# Editing a minibinder against a Fructilactobacillus ImmA/IrrE family metallo-endopeptidase

The binder covers a mixed surface on its target, an ImmA/IrrE family metallo-endopeptidase from Fructilactobacillus. Strands and loops present hydrophobic side chains flanked by glutamates, and neighbouring helices add a polar, acidic patch. The 84-residue minibinder lays its first two helices across this site. All structures and binding outcomes here are computed, not measured.

Target sequence: MTNIEKLIARHPELTFTFENMPKGLCGLNVGNEIIINKNLDDQEQLQWLYEEIEHHRLSVGDISEYQNGTNSHQEYVARKSAMQKCVPKSSLNKVLKLKPDNDFEVADELGVSLDYLHEVAQIYGFRFK

Starting binder sequence: MSEKEKIEAAIVLIRAVKKALKEYKKGKIDDRKFINLIIRIADGLRPDEELQRLIFKSLFIEAKKLGIKLEDLDELLKKYGVIN

In silico complex, binder last:
């Protein structure tokens, strides 16, 4: 199973649809439906799936930080939580122990884009050279 | 986007807006959740003013069907800077 298929299977309470959407719209959560832009590559689709699932979880849960924040803060909270789930710190550390030659190899091993890896690293207090 | 792709996107977004508005009317989502969704859609549509106008027109048409006072919806959207 692909990483996308595995993630969808973990959330049987949600409906996932992949639809044609404008370039500026990568994902949406409406009720129990997660809509992902079908024109994104697999890595970006996976990253946005994690983010939209977090938007759903945080909006239906009683998570004070998310629900009391501004719209910008709500996006930050969901994105931060999604990145930590998509690339757990332990997974990043396991790849780093293999002493990869560069950050491209790290991103490739984790199955995420280079830009996403750098955002995740900032969350964990790292910087790649 | 091709004309076909714009039509497909419009159908998807109109469906999403209608669903969000129904949940808002039922009280399943609050003002902030509803507005956040509308802001995300509006920001994603920014280069395409025609599609944006269509989506907002559809929003107000559906609100009227649901018995939502259009003045209240207009005030809500203005309060959060979604419209002028």
């Amino acid at each position: 199973m692909t990483n996308i298929e595995k993630l969808i299977a973990r959330h049987p309470e949600l409906t996932f649809t992949f639809e044609n959407m404008p370039k500026g719209l990568c994902g949406l959560n409406v009720g129990n439906e997660i809509i992902i832009n079908k024109n994104l590559d697999d890595q970006e689709q996976l990253q946005w799936l994690y983010e939209e699932i977090e938007h759903h979880r945080l909006s239906v849960g009683d998570i004070s930080e998310y629900q009391n924040g501004t719209n910008s803060h709500q996006e930050y909270v969901a994105r931060k939580s999604a990145m930590q789930k998509c690339v757990p710190k332990s997974s990043l550390n396991k790849v780093l122990k293999l002493k990869p030659d560069n950050d491209f190899e790290v991103a490739d091993e984790l199955g995420v884009s280079l830009d996403y890896l750098h955002e995740v690293a900032q969350i964990y207090g790292f910087r790649f050279k | 986007m091709s004309e076909k792709e714009k039509i497909e996107a419009a159908i998807v977004l109109i469906r999403a807006v209608k669903k969000a508005l129904k949940e808002y009317k039922k009280g399943k989502i609050d003002d902030r959740k509803f507005i956040n969704l509308i802001i995300r859609i509006a920001d994603g549509l920014r280069p395409d003013e025609e599609l944006q106008r269509l989506i907002f027109k559809s929003l107000f048409i559906e609100a009227k069907k649901l018995g939502i006072k259009l003045e209240d919806l207009d005030e809500l959207l203005k309060k959060y800077g979604v419209i002028n």

## Design 1: L37->I/G44->A

In binder helix 2, L37 rests on target V30, and G44 grazes target P22, G24 and L25. The pair is predicted to enhance affinity and is carried forward.

I37 reaches target L28 as well as V30, and A44 settles against G24 and L25, although binder M1, A9 and L13 lose some packing. Helix 2 probably fits the hydrophobic surface more closely, but neither edit can be credited alone.

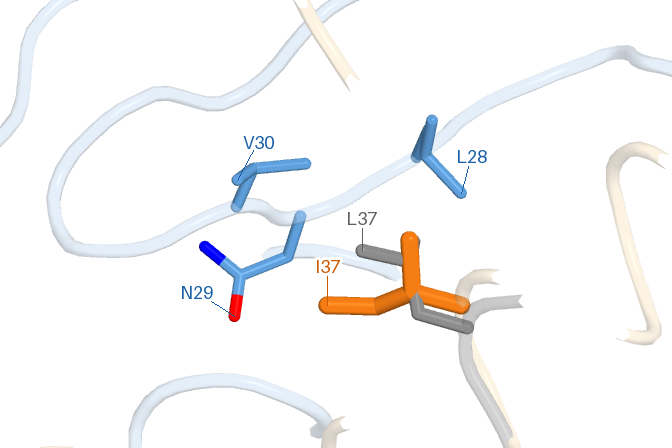
L37->I beside target L28, N29 and V30, with the old side chain gray, the new one orange and target residues blue. Each close-up shows one of several predicted models, with close polar atoms joined by dashes; some don't hold up in repeat predictions, and the text doesn't count them.

## Design 2: A9->M/Q52->E

Binder A9, in helix 1, only brushes target N20, M21 and P22, while Q52, in helix 3, has no stable target contact. Versus the best design so far, the variant is predicted to bind about equally well and is set aside.

M9 lies against that same loop, but binder E5 loses its backbone hydrogen bond to target N20, and binder L45 leaves target P22. Gains and losses may cancel.

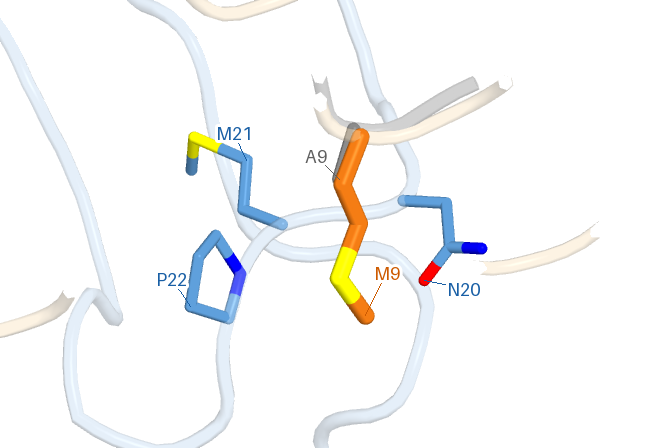
A9->M beside target N20, M21 and P22.

## Design 3: A9->M/V17->I/D30->N/D74->E

Binder A9 skims target N20, M21 and P22; V17 (helix 1), D30 (a loop) and D74 (helix 4) make no lasting target contact. With these edits, predicted binding goes up, and all four are kept.

M9 again covers the target loop and binder E5 loses its backbone bond, but L45 now stays on target P22. The other edited residues remain off the interface. Methionine packing may help, though it brings no net gain in design 2, so the cause is unresolved.

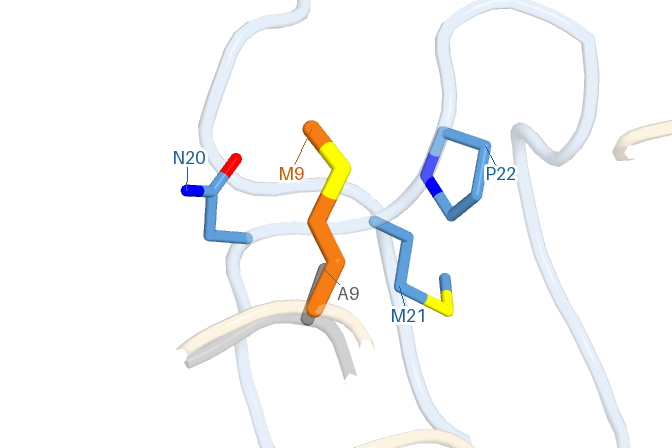
A9->M with target N20, M21 and P22.

## Design 4: Q52->E/L59->M

Binder Q52 and L59 sit in helix 3, without persistent target contacts. Judged against the best design so far, the modelled hold is neither firmer nor looser, and the edits are dropped.

Neither new side chain engages the target, which probably explains the tie, even though binder L45 slips off target P22.

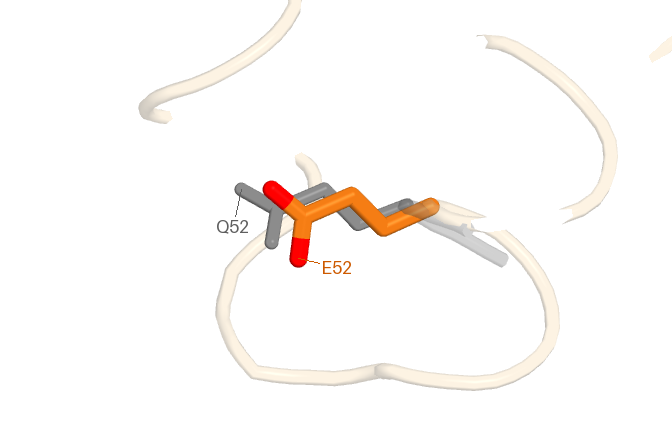
Q52->E, with no target residue near enough to draw.

## Design 5: I35->K/I41->F

In binder helix 2, I35 lightly touches target N71 and I41 leans on target L28. The variant is expected to bind less avidly than the best design so far and is not kept.

K35 and F41 retain those contacts, and binder R32 gains target Q67. However, binder V12, I37 and L45 lose packing against target M21, L28 and P22, respectively. The bulkier ring may disturb its neighbours, though the lysine could also contribute.

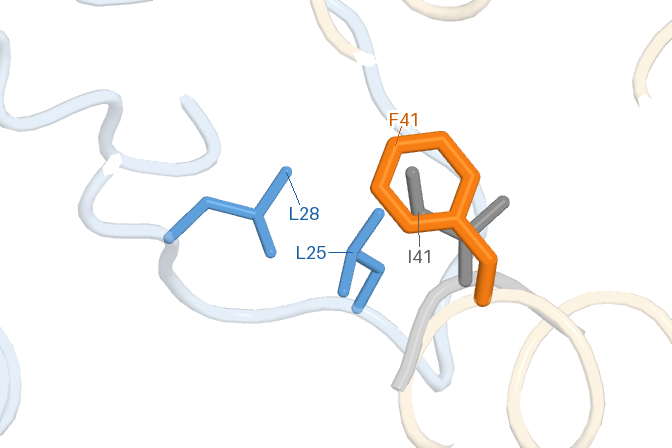
I41->F beside target L25 and L28.

## Design 6: I29->M/K64->E

Neither binder I29, in a loop, nor K64, in helix 3, holds a target contact. The change is computed to be affinity-neutral and is left behind.

M29 just reaches target V30 and G31, apparently too lightly to matter, and E64 stays clear.

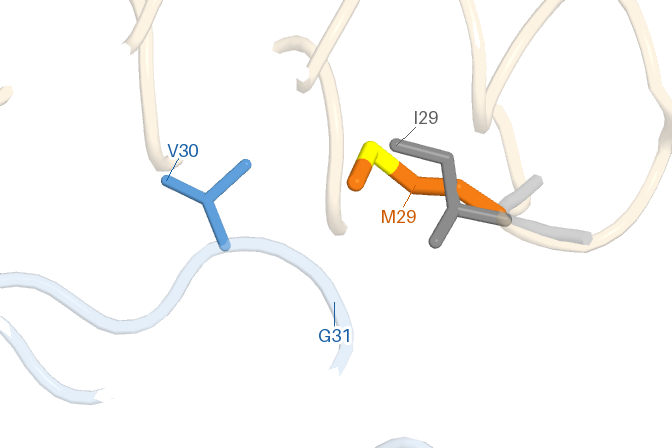
I29->M beside target V30 and G31.

## Design 7: R32->N/N36->Q/I39->S/L54->F

Binder R32 hydrogen-bonds to the target's G69 backbone and N36 to its E75, while I39 rests on its N71. Binder L54 has no regular partner. The variant is predicted to bind as well as the best design so far, which stands.

Q36 preserves the E75 bond, N32 and S39 make only glancing contact, and F54 remains unengaged. Binder R40 adds packing on target L25 and a hydrogen bond to H55, possibly compensating.

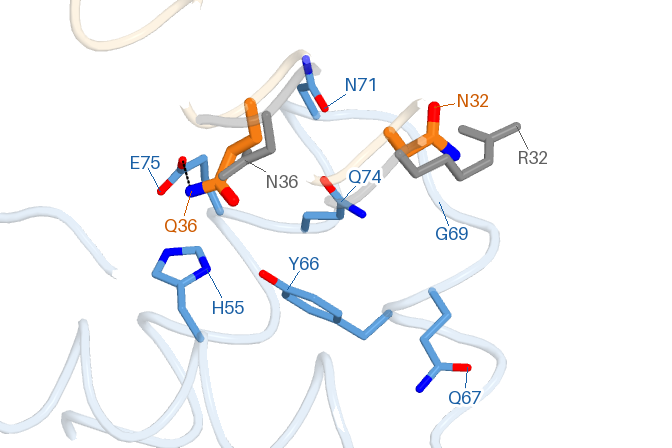
R32->N/N36->Q among target H55, Y66, Q67, G69, N71, Q74 and E75.

## Design 8: L13->T/R15->W/I35->V/I39->V

Binder L13 sits on target P22, and R15 forms salt bridges with target E19 and E33. Binder I35 grazes target N71, which I39 presses against. With these edits, predicted binding drops sharply, and none is retained.

T13 still meets P22, but W15 trades the salt bridges for packing on target E19 and I35, and the valines offer N71 little. Binder E8 and M9 lose target N20, and M9 also loses M21. A bulky, uncharged ring may suit this acidic edge poorly and displace helix 1.

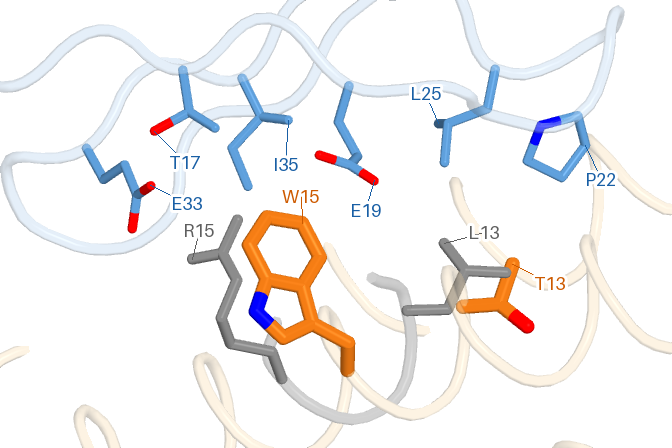
R15->W/L13->T among target T17, E19, P22, L25, E33 and I35.

## Design 9: M9->K/V12->T/R15->I/A20->R

Along binder helix 1, M9 covers target N20 to P22, V12 meets target E19 and M21, R15 pairs with target E19 and E33, and A20 brushes target V30. The modelled hold is far looser than that of the best design so far, and the edits are discarded.

No reliable pose emerges, so the new contacts are unknown. Removing hydrophobic packing and charge pairing together is a plausible cause.

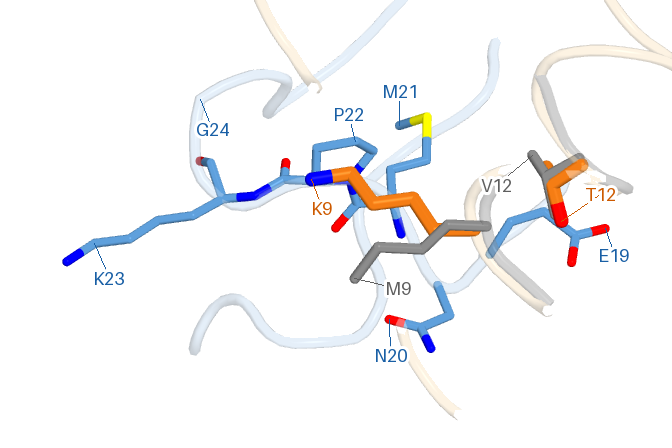
M9->K/V12->T laid onto the earlier design's pose, with target E19, N20, M21, P22, K23 and G24.

## Design 10: E5->N/E8->T/I37->A/A44->V

Binder E5 skims target N20, to which E8 hydrogen-bonds. Binder I37 lies on target L28 and V30, and A44 on target G24 and L25. The variant is expected to bind far less avidly than the best design so far and is dropped.

Its placement is too uncertain to assign contacts. Alanine at 37 may leave a hollow, while branched valine at 44 may crowd the target loop.

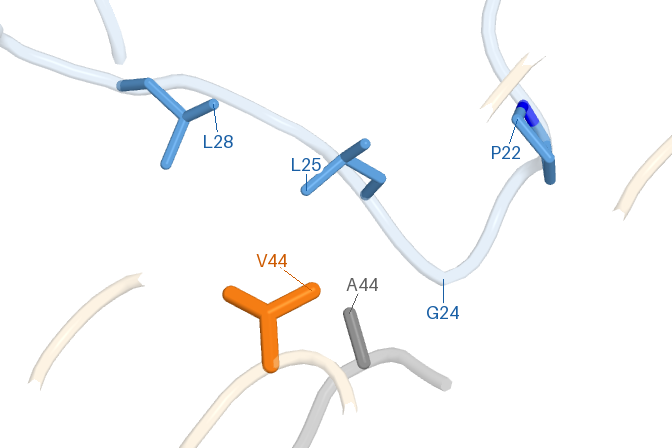
A44->V with target P22, G24, L25 and L28.

## Design 11: R15->K/A16->P/K33->L/A44->F

Binder R15 bridges target E19 and E33, and A16 grazes target L28, V30 and I35. Binder K33 hydrogen-bonds to target N29 and leans on S59, while A44 meets target G24 and L25. The combination is predicted to reduce affinity greatly and is not kept.

K15 pairs only with E19. P16 contacts target L28, L33 contacts target S59 and Q67, and F44 spreads over target P22 to L25. As in design 8, binder E8 and M9 lose loop contacts. Proline may distort helix 1, though its effect is not isolated.

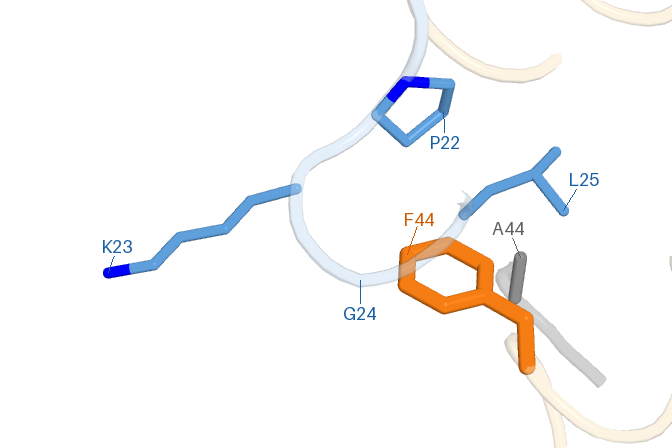
A44->F beside target P22, K23, G24 and L25.

## Design 12: I29->M/Q52->E

Binder I29 and Q52 both lack a consistent target partner. Predicted binding matches that of the best design so far, which remains in place.

M29 again brushes target V30 and G31, E52 stays unengaged, and binder K33 gains a hydrogen bond to the target's N29 backbone. Both edited positions seem peripheral.

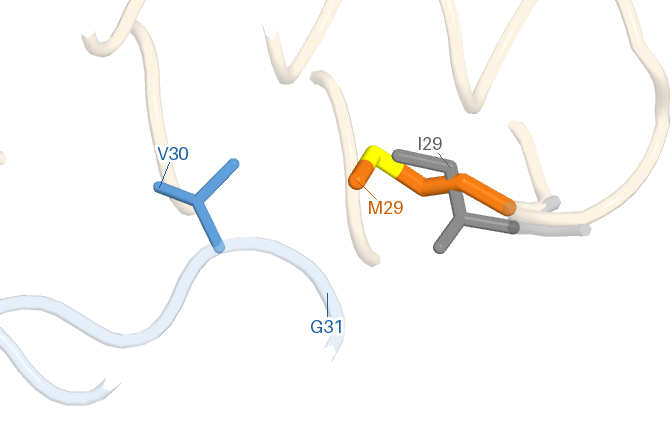
I29->M with target V30 and G31.

## Design 13: R15->K/K19->H/R32->K/K33->E

Binder R15 pairs with target E19 and E33, and K19 pairs with that E33 while lying on target V30. Binder R32 bonds to the target's G69 backbone, and K33 engages its N29 and S59. With these edits, computed binding goes down, so they are rejected.

H19 keeps V30 and hydrogen-bonds to target E33, but K15 disengages, and binder positions 32 and 33 make only faint contact. Binder N36 and R40 also lose their bonds to target E75. Reduced positive charge probably suits this acidic surface less well.

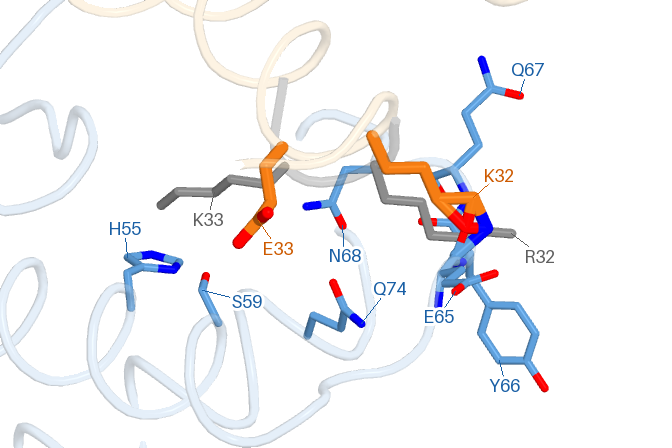
R32->K/K33->E among target H55, S59, E65, Y66, Q67, N68 and Q74.

## Design 14: E8->H/R15->M/A20->W/E23->Y

In binder helix 1, E8 bonds to target N20, R15 bridges target E19 and E33, A20 skims target V30, and E23 rests on target G31. Against the best design so far, the predicted hold is much looser, and nothing carries forward.

The variant cannot be placed with confidence. Methionine cannot replace arginine's polar bonds, and the added aromatic rings may be too large for this face.

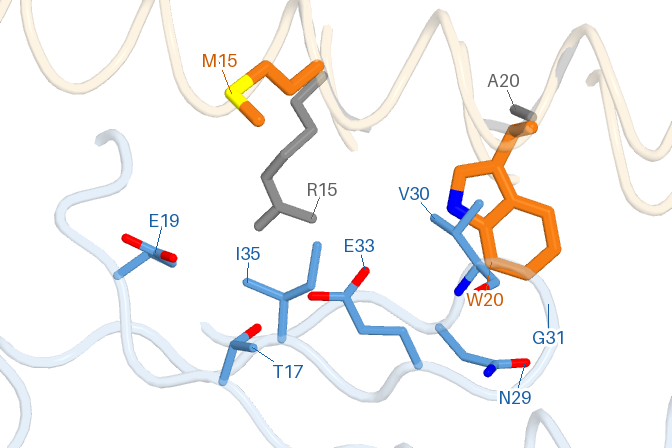
R15->M/A20->W laid onto the earlier design's pose, with target T17, E19, N29, V30, G31, E33 and I35.

## Design 15: E5->Q/R15->H/K19->G/I39->V

Binder E5 brushes target N20, and I39 sits on target N71. Binder R15 and K19 share target E33 and also contact its E19 and V30, respectively. The variant is expected to bind about as well as the best design so far and is not adopted.

H15 hydrogen-bonds to target E33, while Q5, G19 and V39 make only light contact. The salt bridges at 15 and 19 thus appear dispensable here, perhaps because histidine preserves a polar link to E33.

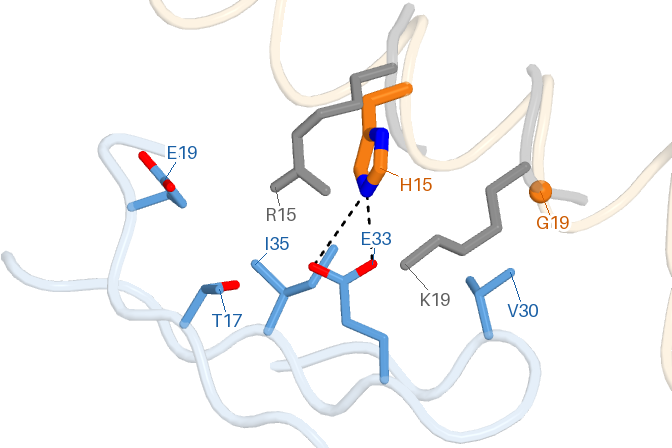
R15->H/K19->G among target T17, E19, V30, E33 and I35.

## Design 16: E5->L/N36->Q/A44->G/L45->K

Binder E5 grazes target N20, N36 bonds to target E75, A44 meets target G24 and L25, and L45 covers target P22. The change is modelled as strongly affinity-reducing and is discarded.

The binder shifts: Q36 leaves E75 for slight contact with target S59 and Q67, G44 approaches target N71, and K45 lands on target W48. Helix 1 slides along the target loop. Since Q36 is tolerated in design 7, lost hydrophobic packing at 44 and 45 is a likelier cause.

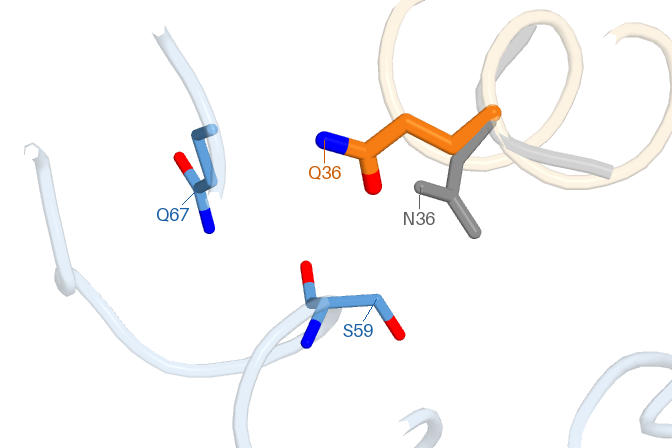
N36->Q with target S59 and Q67, the old binder laid onto the new pose.

## Design 17: E5->D/E8->D

Binder E5 lightly touches target N20, and E8 hydrogen-bonds to it. Versus the best design so far, the variant is predicted to bind equally well and is not kept.

Both shorter side chains merely brush N20, suggesting that the hydrogen bond contributes little.

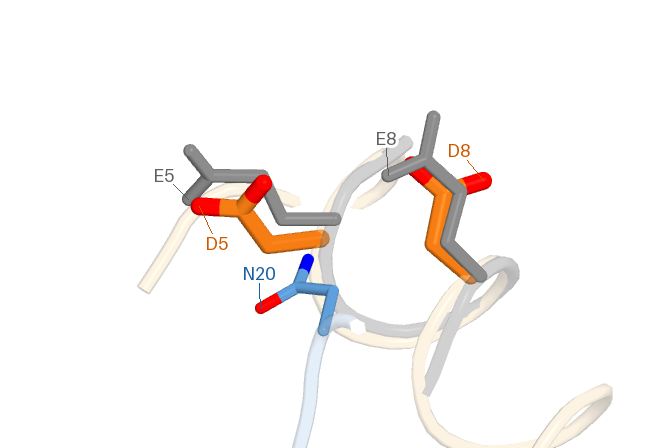
E8->D/E5->D beside target N20.

## The overall best design

Design 3 is the best overall, carrying A9->M/V17->I/D30->N/L37->I/G44->A/D74->E. It is predicted to bind far better than the starting binder, with a confidently modelled interface.

Final binder sequence: MSEKEKIEMAIVLIRAIKKALKEYKKGKINDRKFINIIIRIADALRPDEELQRLIFKSLFIEAKKLGIKLEDLEELLKKYGVIN

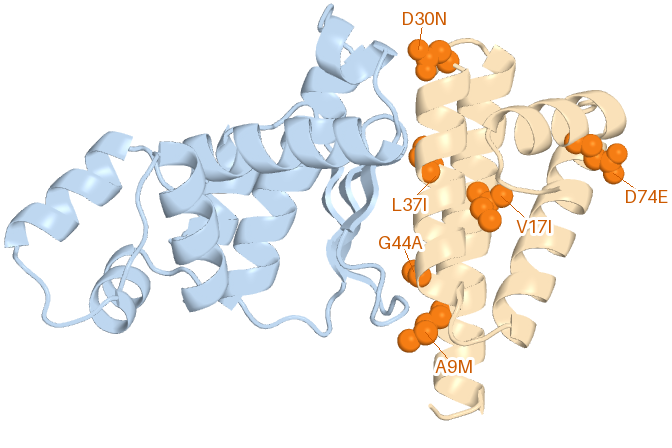
The whole final complex, with the target pale blue, the binder pale orange and side chains that differ from the start as orange spheres.

## What this target wants from a binder

The predictions favor aliphatic packing over the target's M21 to V30 stretch: binder M9, V12 and L13 from helix 1, and I37, I41, a small A44 and L45 from helix 2. Around this they favor hydrogen-bond donors and positive charge. Binder position 15 does best with arginine or histidine reaching target E33, K33 meets target N29, an amide at 36 bonds to target E75, and R40, never edited, pairs with target E52 and E75.

Binder positions 5, 8, 19, 29, 32, 39 and 52 each accept some substitution at little predicted cost. The predictions disfavor combinations that put hydrophobic residues at 15, bulk at 20, 41 or 44, proline in helix 1 or an acid at 33, or that strip packing from 37, 44 and 45. Because every design combines edits, these single-position preferences remain inferences.